Mutations in a nanobody modelled against corrinoid adenosyltransferase

The target was corrinoid adenosyltransferase, an enzyme that attaches an adenosyl group to the cobalt of vitamin B12 and related compounds. The site comprised a short strand, neighbouring loops and flanking helices. All structures and binding outcomes came from computational assessment of modelled complexes, not from measurement.

Target sequence: MKRTGLICINTGNGKGKTTAAIGTAIRAAGQGLKVLILQFMKGQKDVGELNALSKTDLPITIRQYGRKGFIRNKADRTIDCELARAGLKDFGEAVASGRFDLIILDEINMAIDFDLLLLDDVMAAIEQKTPELHLILTGRNARKELIEIADLVTEMKEIKHPYRKGIMAQKGIEF

Starting nanobody sequence: DVQLVESGGGLVQPGGSLRLSCAASESNFRFYIMAWYRQGPGEQRELVAVITQIGTGVYADSVKGRFTISRDNAKNMVYLLMSNLRPEDTAVYYCNRLWSGPWGQGTQVTVSS

Computed backbone of the complex, before any changes:
Amino acid sequence: MKRTGLICINTGNGKGKTTAAIGTAIRAAGQGLKVLILQFMKGQKDVGELNALSKTDLPITIRQYGRKGFIRNKADRTIDCELARAGLKDFGEAVASGRFDLIILDEINMAIDFDLLLLDDVMAAIEQKTPELHLILTGRNARKELIEIADLVTEMKEIKHPYRKGIMAQKGIEF
Amino acid sequence: DVQLVESGGGLVQPGGSLRLSCAASESNFRFYIMAWYRQGPGEQRELVAVITQIGTGVYADSVKGRFTISRDNAKNMVYLLMSNLRPEDTAVYYCNRLWSGPWGQGTQVTVSS
């Protein structure tokens, strides 16, 4: 029986959006599914999941198409936009190839929110997905148009955060 | 810690060419976007070019058409081929992942006017 591919969104201001998607990638890989993770706005040096996955043989591929942080000048913005567009092109080629069972578009909601990608271009790319392909989109401020086409939407709400007590980001938890 | 060692800089006449190299020691090199930055005298460090894990190069407007970034994942190397160099390209060039520091020593490129 052919599976029904889901469009899933992890959004909201709380923690867990990316880590929940990574947990799903591990679960999918454990069931023999091939996973691609395309990370927008996350070119950080010390990314725990990259460190872990470099040491395993799980069928999970990760590619980065951006960096964390604020775009400060026109030259940096141009490169960040072109990187994001290259990531969307990679997504389209990955869909057409049929090589993956789950594709995670990590932080794509923020890439749209920061105008690195046009919503219409993202919607058009998603429209090309096969019925069997699972998609997970992550990031705060998910657009209503994406929510409407999704099958599963989870909002991570911040209830309490250690920052309010002056505790800085902790290695292994926040990054 | 990971070391990124830049080399290949030097003194060159305007219109000339240089090829910069960056040797990375990190075992997961192939998972990262790699970048070249430069810092001219009295200026902020600026991003010059980036290359994705699958070899797609993206360039600052100031160097498009003159610079080509490439990588060899088997050798953990990143390269920057610089053509038609101008005096304004004079800078220390740094290789890194697509984020700030820590930085290596860099390699000096001087384009004489």

Numbering is sequential along each chain rather than by an antibody scheme. Every mutation was made in the nanobody, and each design was built from and compared with the best so far, called the reference.

Design 1. Gln53 to Lys in CDR2, with Pro102 to Thr in CDR3, was predicted to bind far worse, and no reliable pose emerged. Gln53 had lain against target Arg63 and hydrogen-bonded to the backbone of target Gln64, while Pro102 had made no steady contact. A lysine beside the arginine may have been repelled, but the two mutations were not separated.

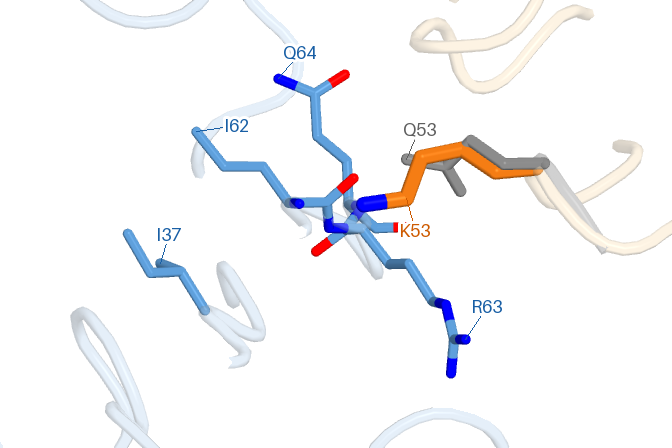
Gln53 to Lys, laid onto the earlier pose near target Ile62, Arg63 and Gln64, with the old side chain gray, the new one orange and target residues blue. Dashes in these pictures mark polar contacts in a single prediction; the text goes by what most predictions agree on, which may be fewer bonds.

Design 2. Ile54 to Glu and Val58 to Leu, both in CDR2, gave a much poorer predicted binder that could not be placed confidently. Ile54 had rested on target Arg63, and Val58 on target Ile79, Glu82 and Leu83. Either the new charge or the extra bulk could have been responsible.

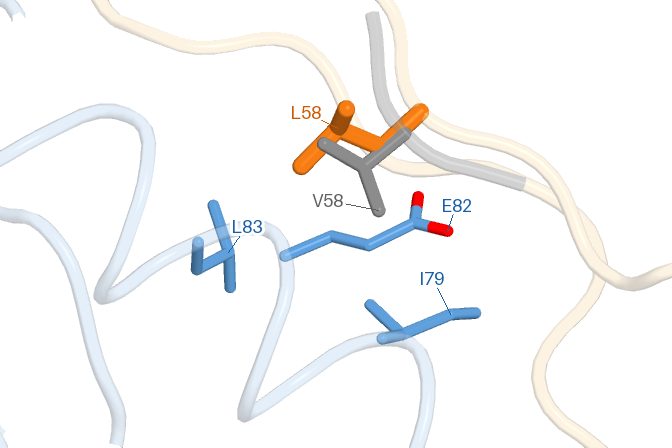
Val58 to Leu, with target Ile79, Glu82 and Leu83.

Design 3. With Phe31 to Leu in CDR1, the nanobody was predicted to bind better, and this design became the reference. Leucine kept the ring's contacts with target Leu50 and Ser54. It suited that partly nonpolar helical surface, although the unchanged contacts did not explain the gain.

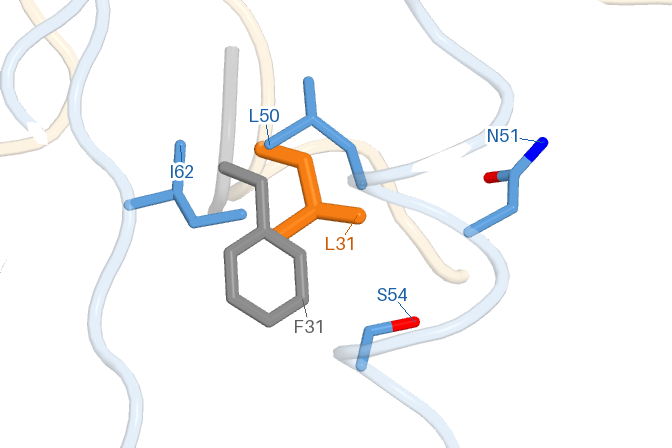
Phe31 to Leu, with target Leu50, Asn51 and Ser54.

Design 4. Val58 to Gln in CDR2 was predicted to bind far worse, leaving no dependable pose. Valine had fitted against target Ile79, Glu82 and Leu83. This single mutation suggested that a longer, polar side chain was ill suited to that largely hydrophobic helix face.

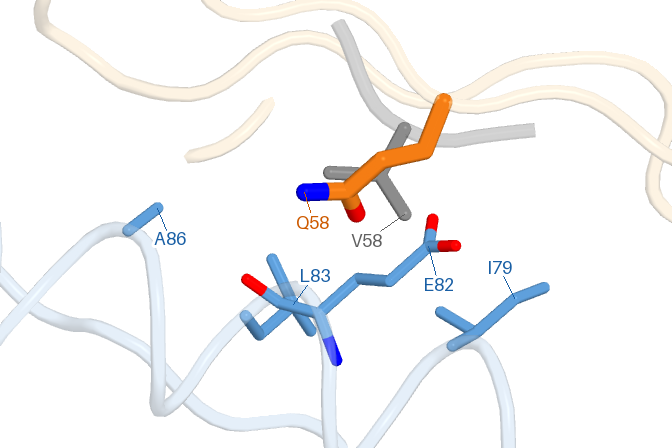
Val58 to Gln, with target Ile79, Glu82, Leu83 and Ala86.

Design 5. Ile33 to His in CDR1 made a poorer predicted binder. Isoleucine had packed against target Gln64 and Tyr65; histidine kept the Tyr65 contact and hydrogen-bonded to the Gln64 backbone. The pose shifted, however, pulling nanobody Val50 and Val58 off target Ile79, and Val50 off target Leu83. New contacts with target Gly66, Leu83 and Asp90 apparently did not compensate.

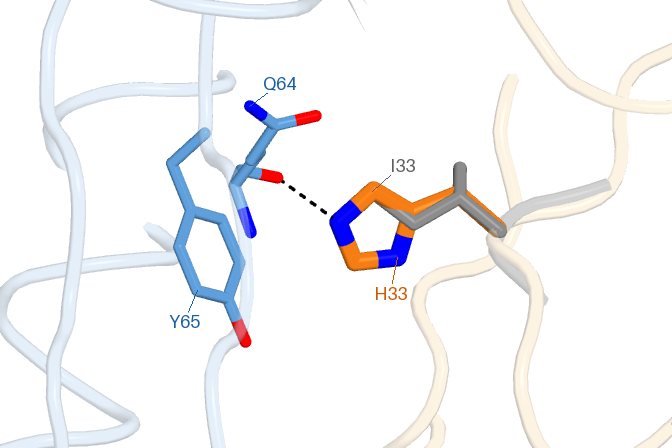
Ile33 to His, with the old binder laid onto the new pose beside target Gln64 and Tyr65.

Design 6. After Ile54 to Trp in CDR2, the design was predicted to bind worse. Tryptophan still lay on target Arg63, but nanobody Gln53 lost its own contact there, despite gaining a hydrogen bond to target Gln64. Nanobody Trp99 also reached target Arg67. The large ring may have crowded its neighbour along the strand.

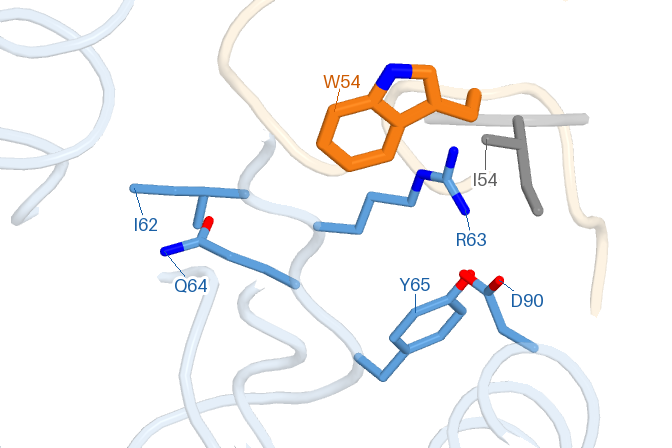
Ile54 to Trp, with target Arg63, Tyr65 and Asp90.

Design 7. Ile33 to Lys in CDR1, combined with Val58 to Met in CDR2, produced a far poorer predicted binder with no credible pose. The original residues had covered the target's strand and the helix carrying Leu83, respectively. A positive charge near target Lys42, or a longer side chain against the helix, was a plausible cause.

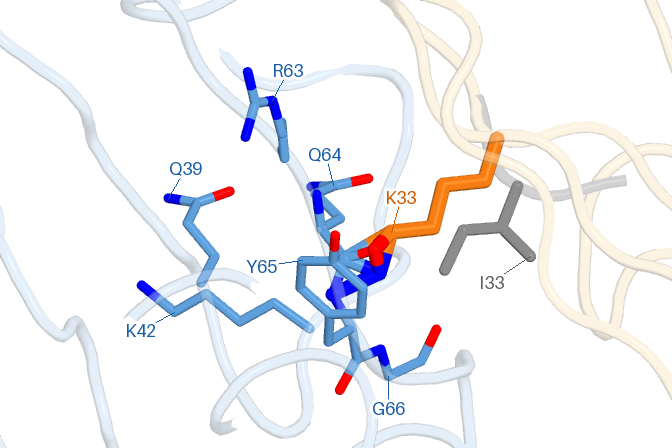
Ile33 to Lys, with target Lys42, Gln64, Tyr65 and Gly66.

Design 8. Leu98 to Val in CDR3 left predicted binding about the same, and the reference was retained. Both residues touched target Arg67, suggesting that this contact tolerated a shorter aliphatic side chain. Nanobody Gln53 gained a hydrogen bond to the backbone of target Ile62, without evident benefit.

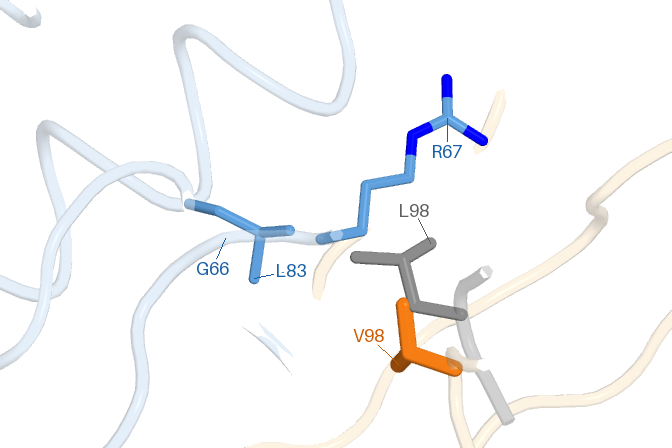
Leu98 to Val, with target Gly66, Arg67 and Leu83.

Design 9. Arg97 to Tyr in CDR3 yielded a better predicted binder and was carried forward. Arginine had only grazed target Gln44, whereas tyrosine packed against target Lys45. That lysine also gained a salt bridge with nanobody Glu26 and a contact with nanobody Tyr32. Elsewhere, nanobody Gln53 bonded to the target Ile62 backbone and Val50 left target Ile79. Replacing a positive charge with a ring may have helped Lys45 settle against the nanobody.

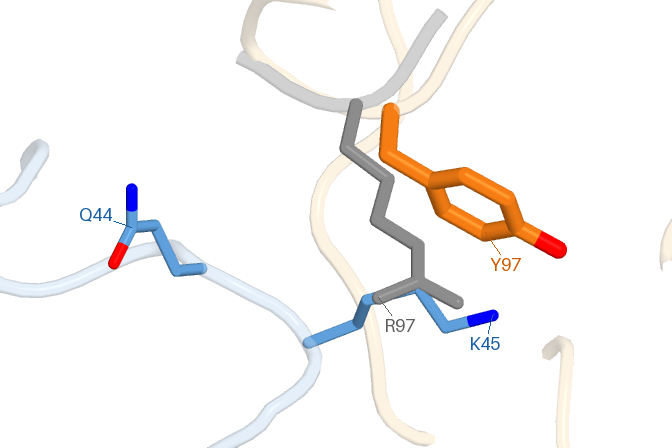
Arg97 to Tyr, with target Gln44 and Lys45.

Design 10. Ile33 to Gln in CDR1 was predicted to bind better and became the reference. Isoleucine had by then touched only target Gln64. Glutamine packed against target Gln64 and Tyr65 and hydrogen-bonded to the backbone of target Lys42 and Gly66, although nanobody Val58 lost target Ile79. The flexible, neutral amide probably reached backbone groups that the rigid histidine had not.

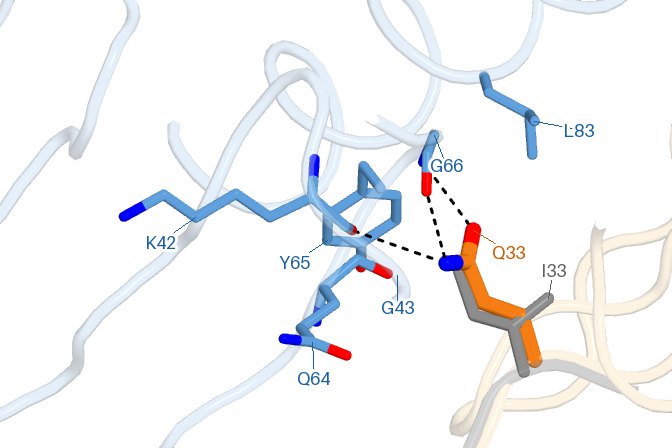
Ile33 to Gln, with target Lys42, Gln64, Tyr65 and Gly66.

Design 11. Tyr32 to Ser in CDR1 was predicted to bind about as well as the reference and was not kept. Tyrosine had spanned target Lys45 and Leu50, while serine merely brushed Lys45. Nanobody Glu26 packed against that lysine, perhaps offsetting the loss.

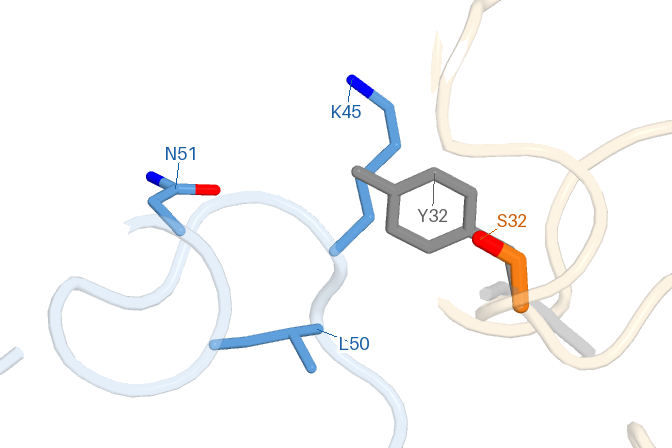
Tyr32 to Ser, with target Lys45, Leu50 and Asn51.

Design 12. Tyr32 to Met in CDR1 made little difference to predicted binding and was set aside. Methionine retained target Lys45, and nanobody Leu31 took over the contact with target Leu50, while nanobody Trp99 left target Arg67. Together with the serine result, this implied that position 32 did not need a ring.

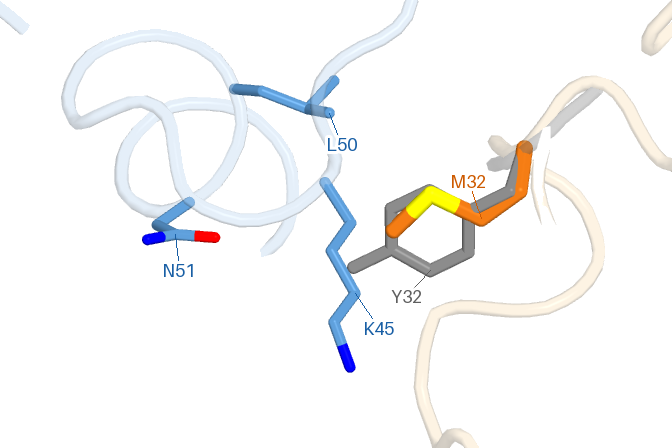
Tyr32 to Met, with target Lys45, Leu50 and Asn51.

Design 13. Val58 to Leu in CDR2, with Tyr97 to Phe in CDR3, was a poorer predicted binder. Leucine kept valine's contacts with target Glu82 and Leu83, but phenylalanine lost tyrosine's contact with target Lys45. Neither mutation was isolated, although every design with a larger residue at position 58 had fared worse.

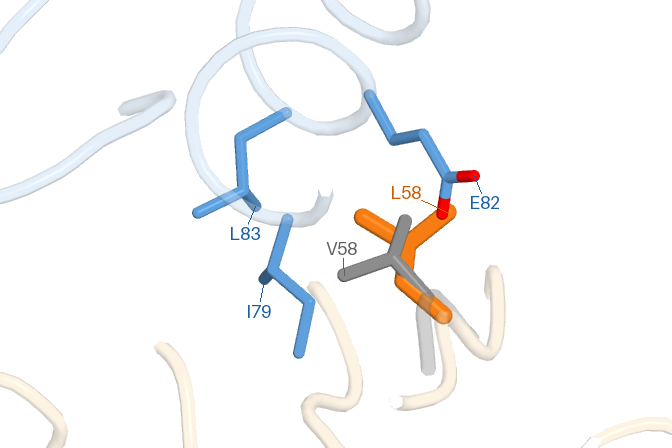
Val58 to Leu, with target Ile79, Glu82 and Leu83.

Design 14. For Leu31 to Tyr in CDR1 and Tyr97 to Thr in CDR3, predicted binding was essentially unchanged, so the reference stood. Tyr31 touched target Ser54 as leucine had, Thr97 lost the contact with target Lys45, and nanobody Trp99 gained one with target Gln44. Unless the mutations offset each other, packing between position 97 and Lys45 was dispensable.

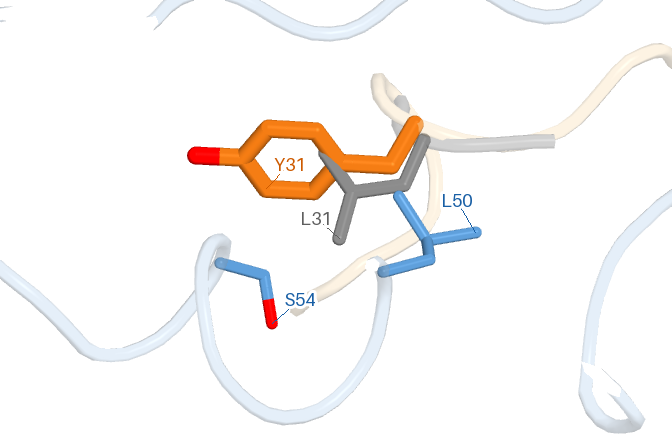
Leu31 to Tyr, with target Leu50 and Ser54.

Design 15. Val58 to Ala in CDR2 and Trp99 to Asp in CDR3 were together predicted to bind better, and both were carried forward. Alanine preserved the contacts with target Glu82 and Leu83, and aspartate the one with target Arg67. Nanobody Val50 regained target Ile79, and the backbone of nanobody Tyr59 hydrogen-bonded to target Glu82. Alanine may have let the helix approach more closely, and aspartate may have complemented the basic loop, but their contributions could not be separated.

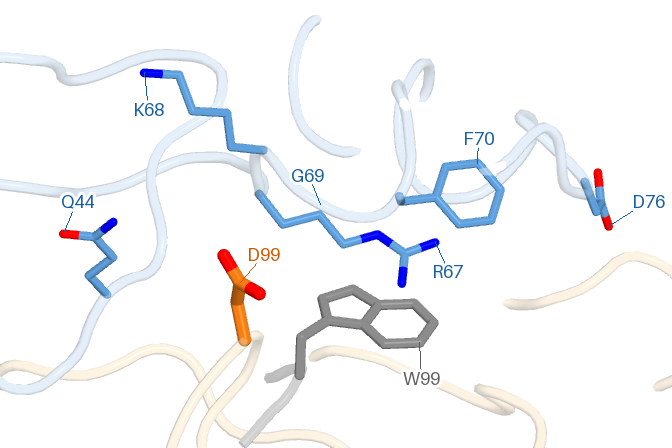
Trp99 to Asp, with target Gln44, Arg67 and Lys68.

Design 16. Gln53 to Ser in CDR2 gave a comparable predicted binder and was not adopted. Serine lost glutamine's hydrogen bonds to the backbone of target Ile62 and Gln64 and scarcely reached target Arg63. The contacts did not explain why this cost so little.

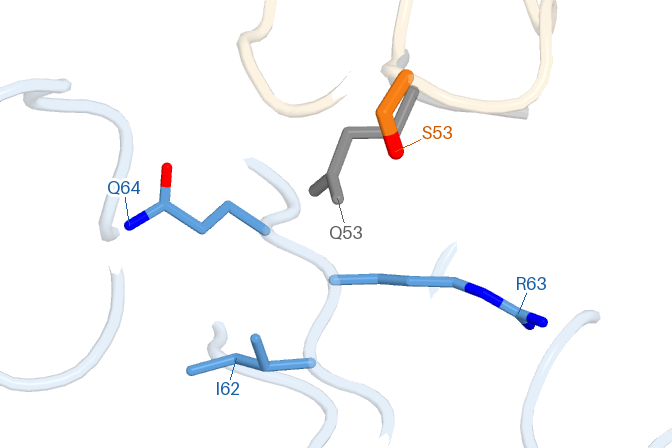
Gln53 to Ser, with target Ile62, Arg63 and Gln64.

Design 17. Tyr97 to Arg and Gly101 to Glu, both in CDR3, were predicted to bind much like the reference, which was retained. Arg97 only skimmed target Gln44, and position 101 made no steady contact before or after. Nanobody Glu26 and Tyr32 lost their hold on target Lys45, and Tyr32 also left target Leu50. A new salt bridge from nanobody Asp99 to target Arg67, and contact between nanobody Ser100 and target Gln44, may have compensated.

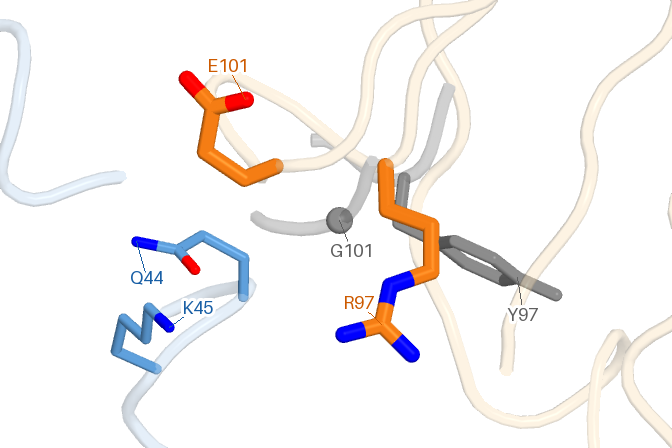
Tyr97 to Arg and Gly101 to Glu, with target Gln44 and Lys45.

The best overall was design 15, carrying Phe31 to Leu, Ile33 to Gln, Val58 to Ala, Arg97 to Tyr and Trp99 to Asp. It was predicted to bind far better than the starting nanobody, with a confidently modelled interface.

Final nanobody sequence: DVQLVESGGGLVQPGGSLRLSCAASESNFRLYQMAWYRQGPGEQRELVAVITQIGTGAYADSVKGRFTISRDNAKNMVYLLMSNLRPEDTAVYYCNYLDSGPWGQGTQVTVSS

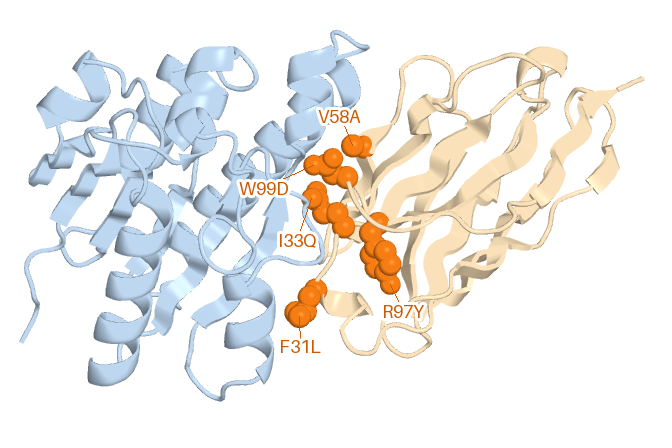
The final complex, with the target pale blue, the nanobody pale orange and side chains that differ from the start as orange spheres.

The predictions favored close packing against the target helix bearing Ile79, Glu82 and Leu83, provided by nanobody Leu47, Val50 and a small residue at 58, with nanobody Lys64 pairing with target Glu82. At nanobody position 33, they favored a neutral amide that could reach the backbone of target Lys42 and Gly66. Leucine was preferred to phenylalanine at 31, and tyrosine to arginine at 97, though that tyrosine appeared replaceable alongside other mutations. Aspartate at 99, facing target Arg67, was favored in combination with Ala58. Nanobody positions 32 and 98 tolerated the substitutions tried, and 53 accepted serine. The predictions argued against residues larger than valine at 58, histidine at 33 and tryptophan at 54. Lysine at 33 or 53 and glutamate at 54 also appeared unfavorable, although each was tested only with a second mutation.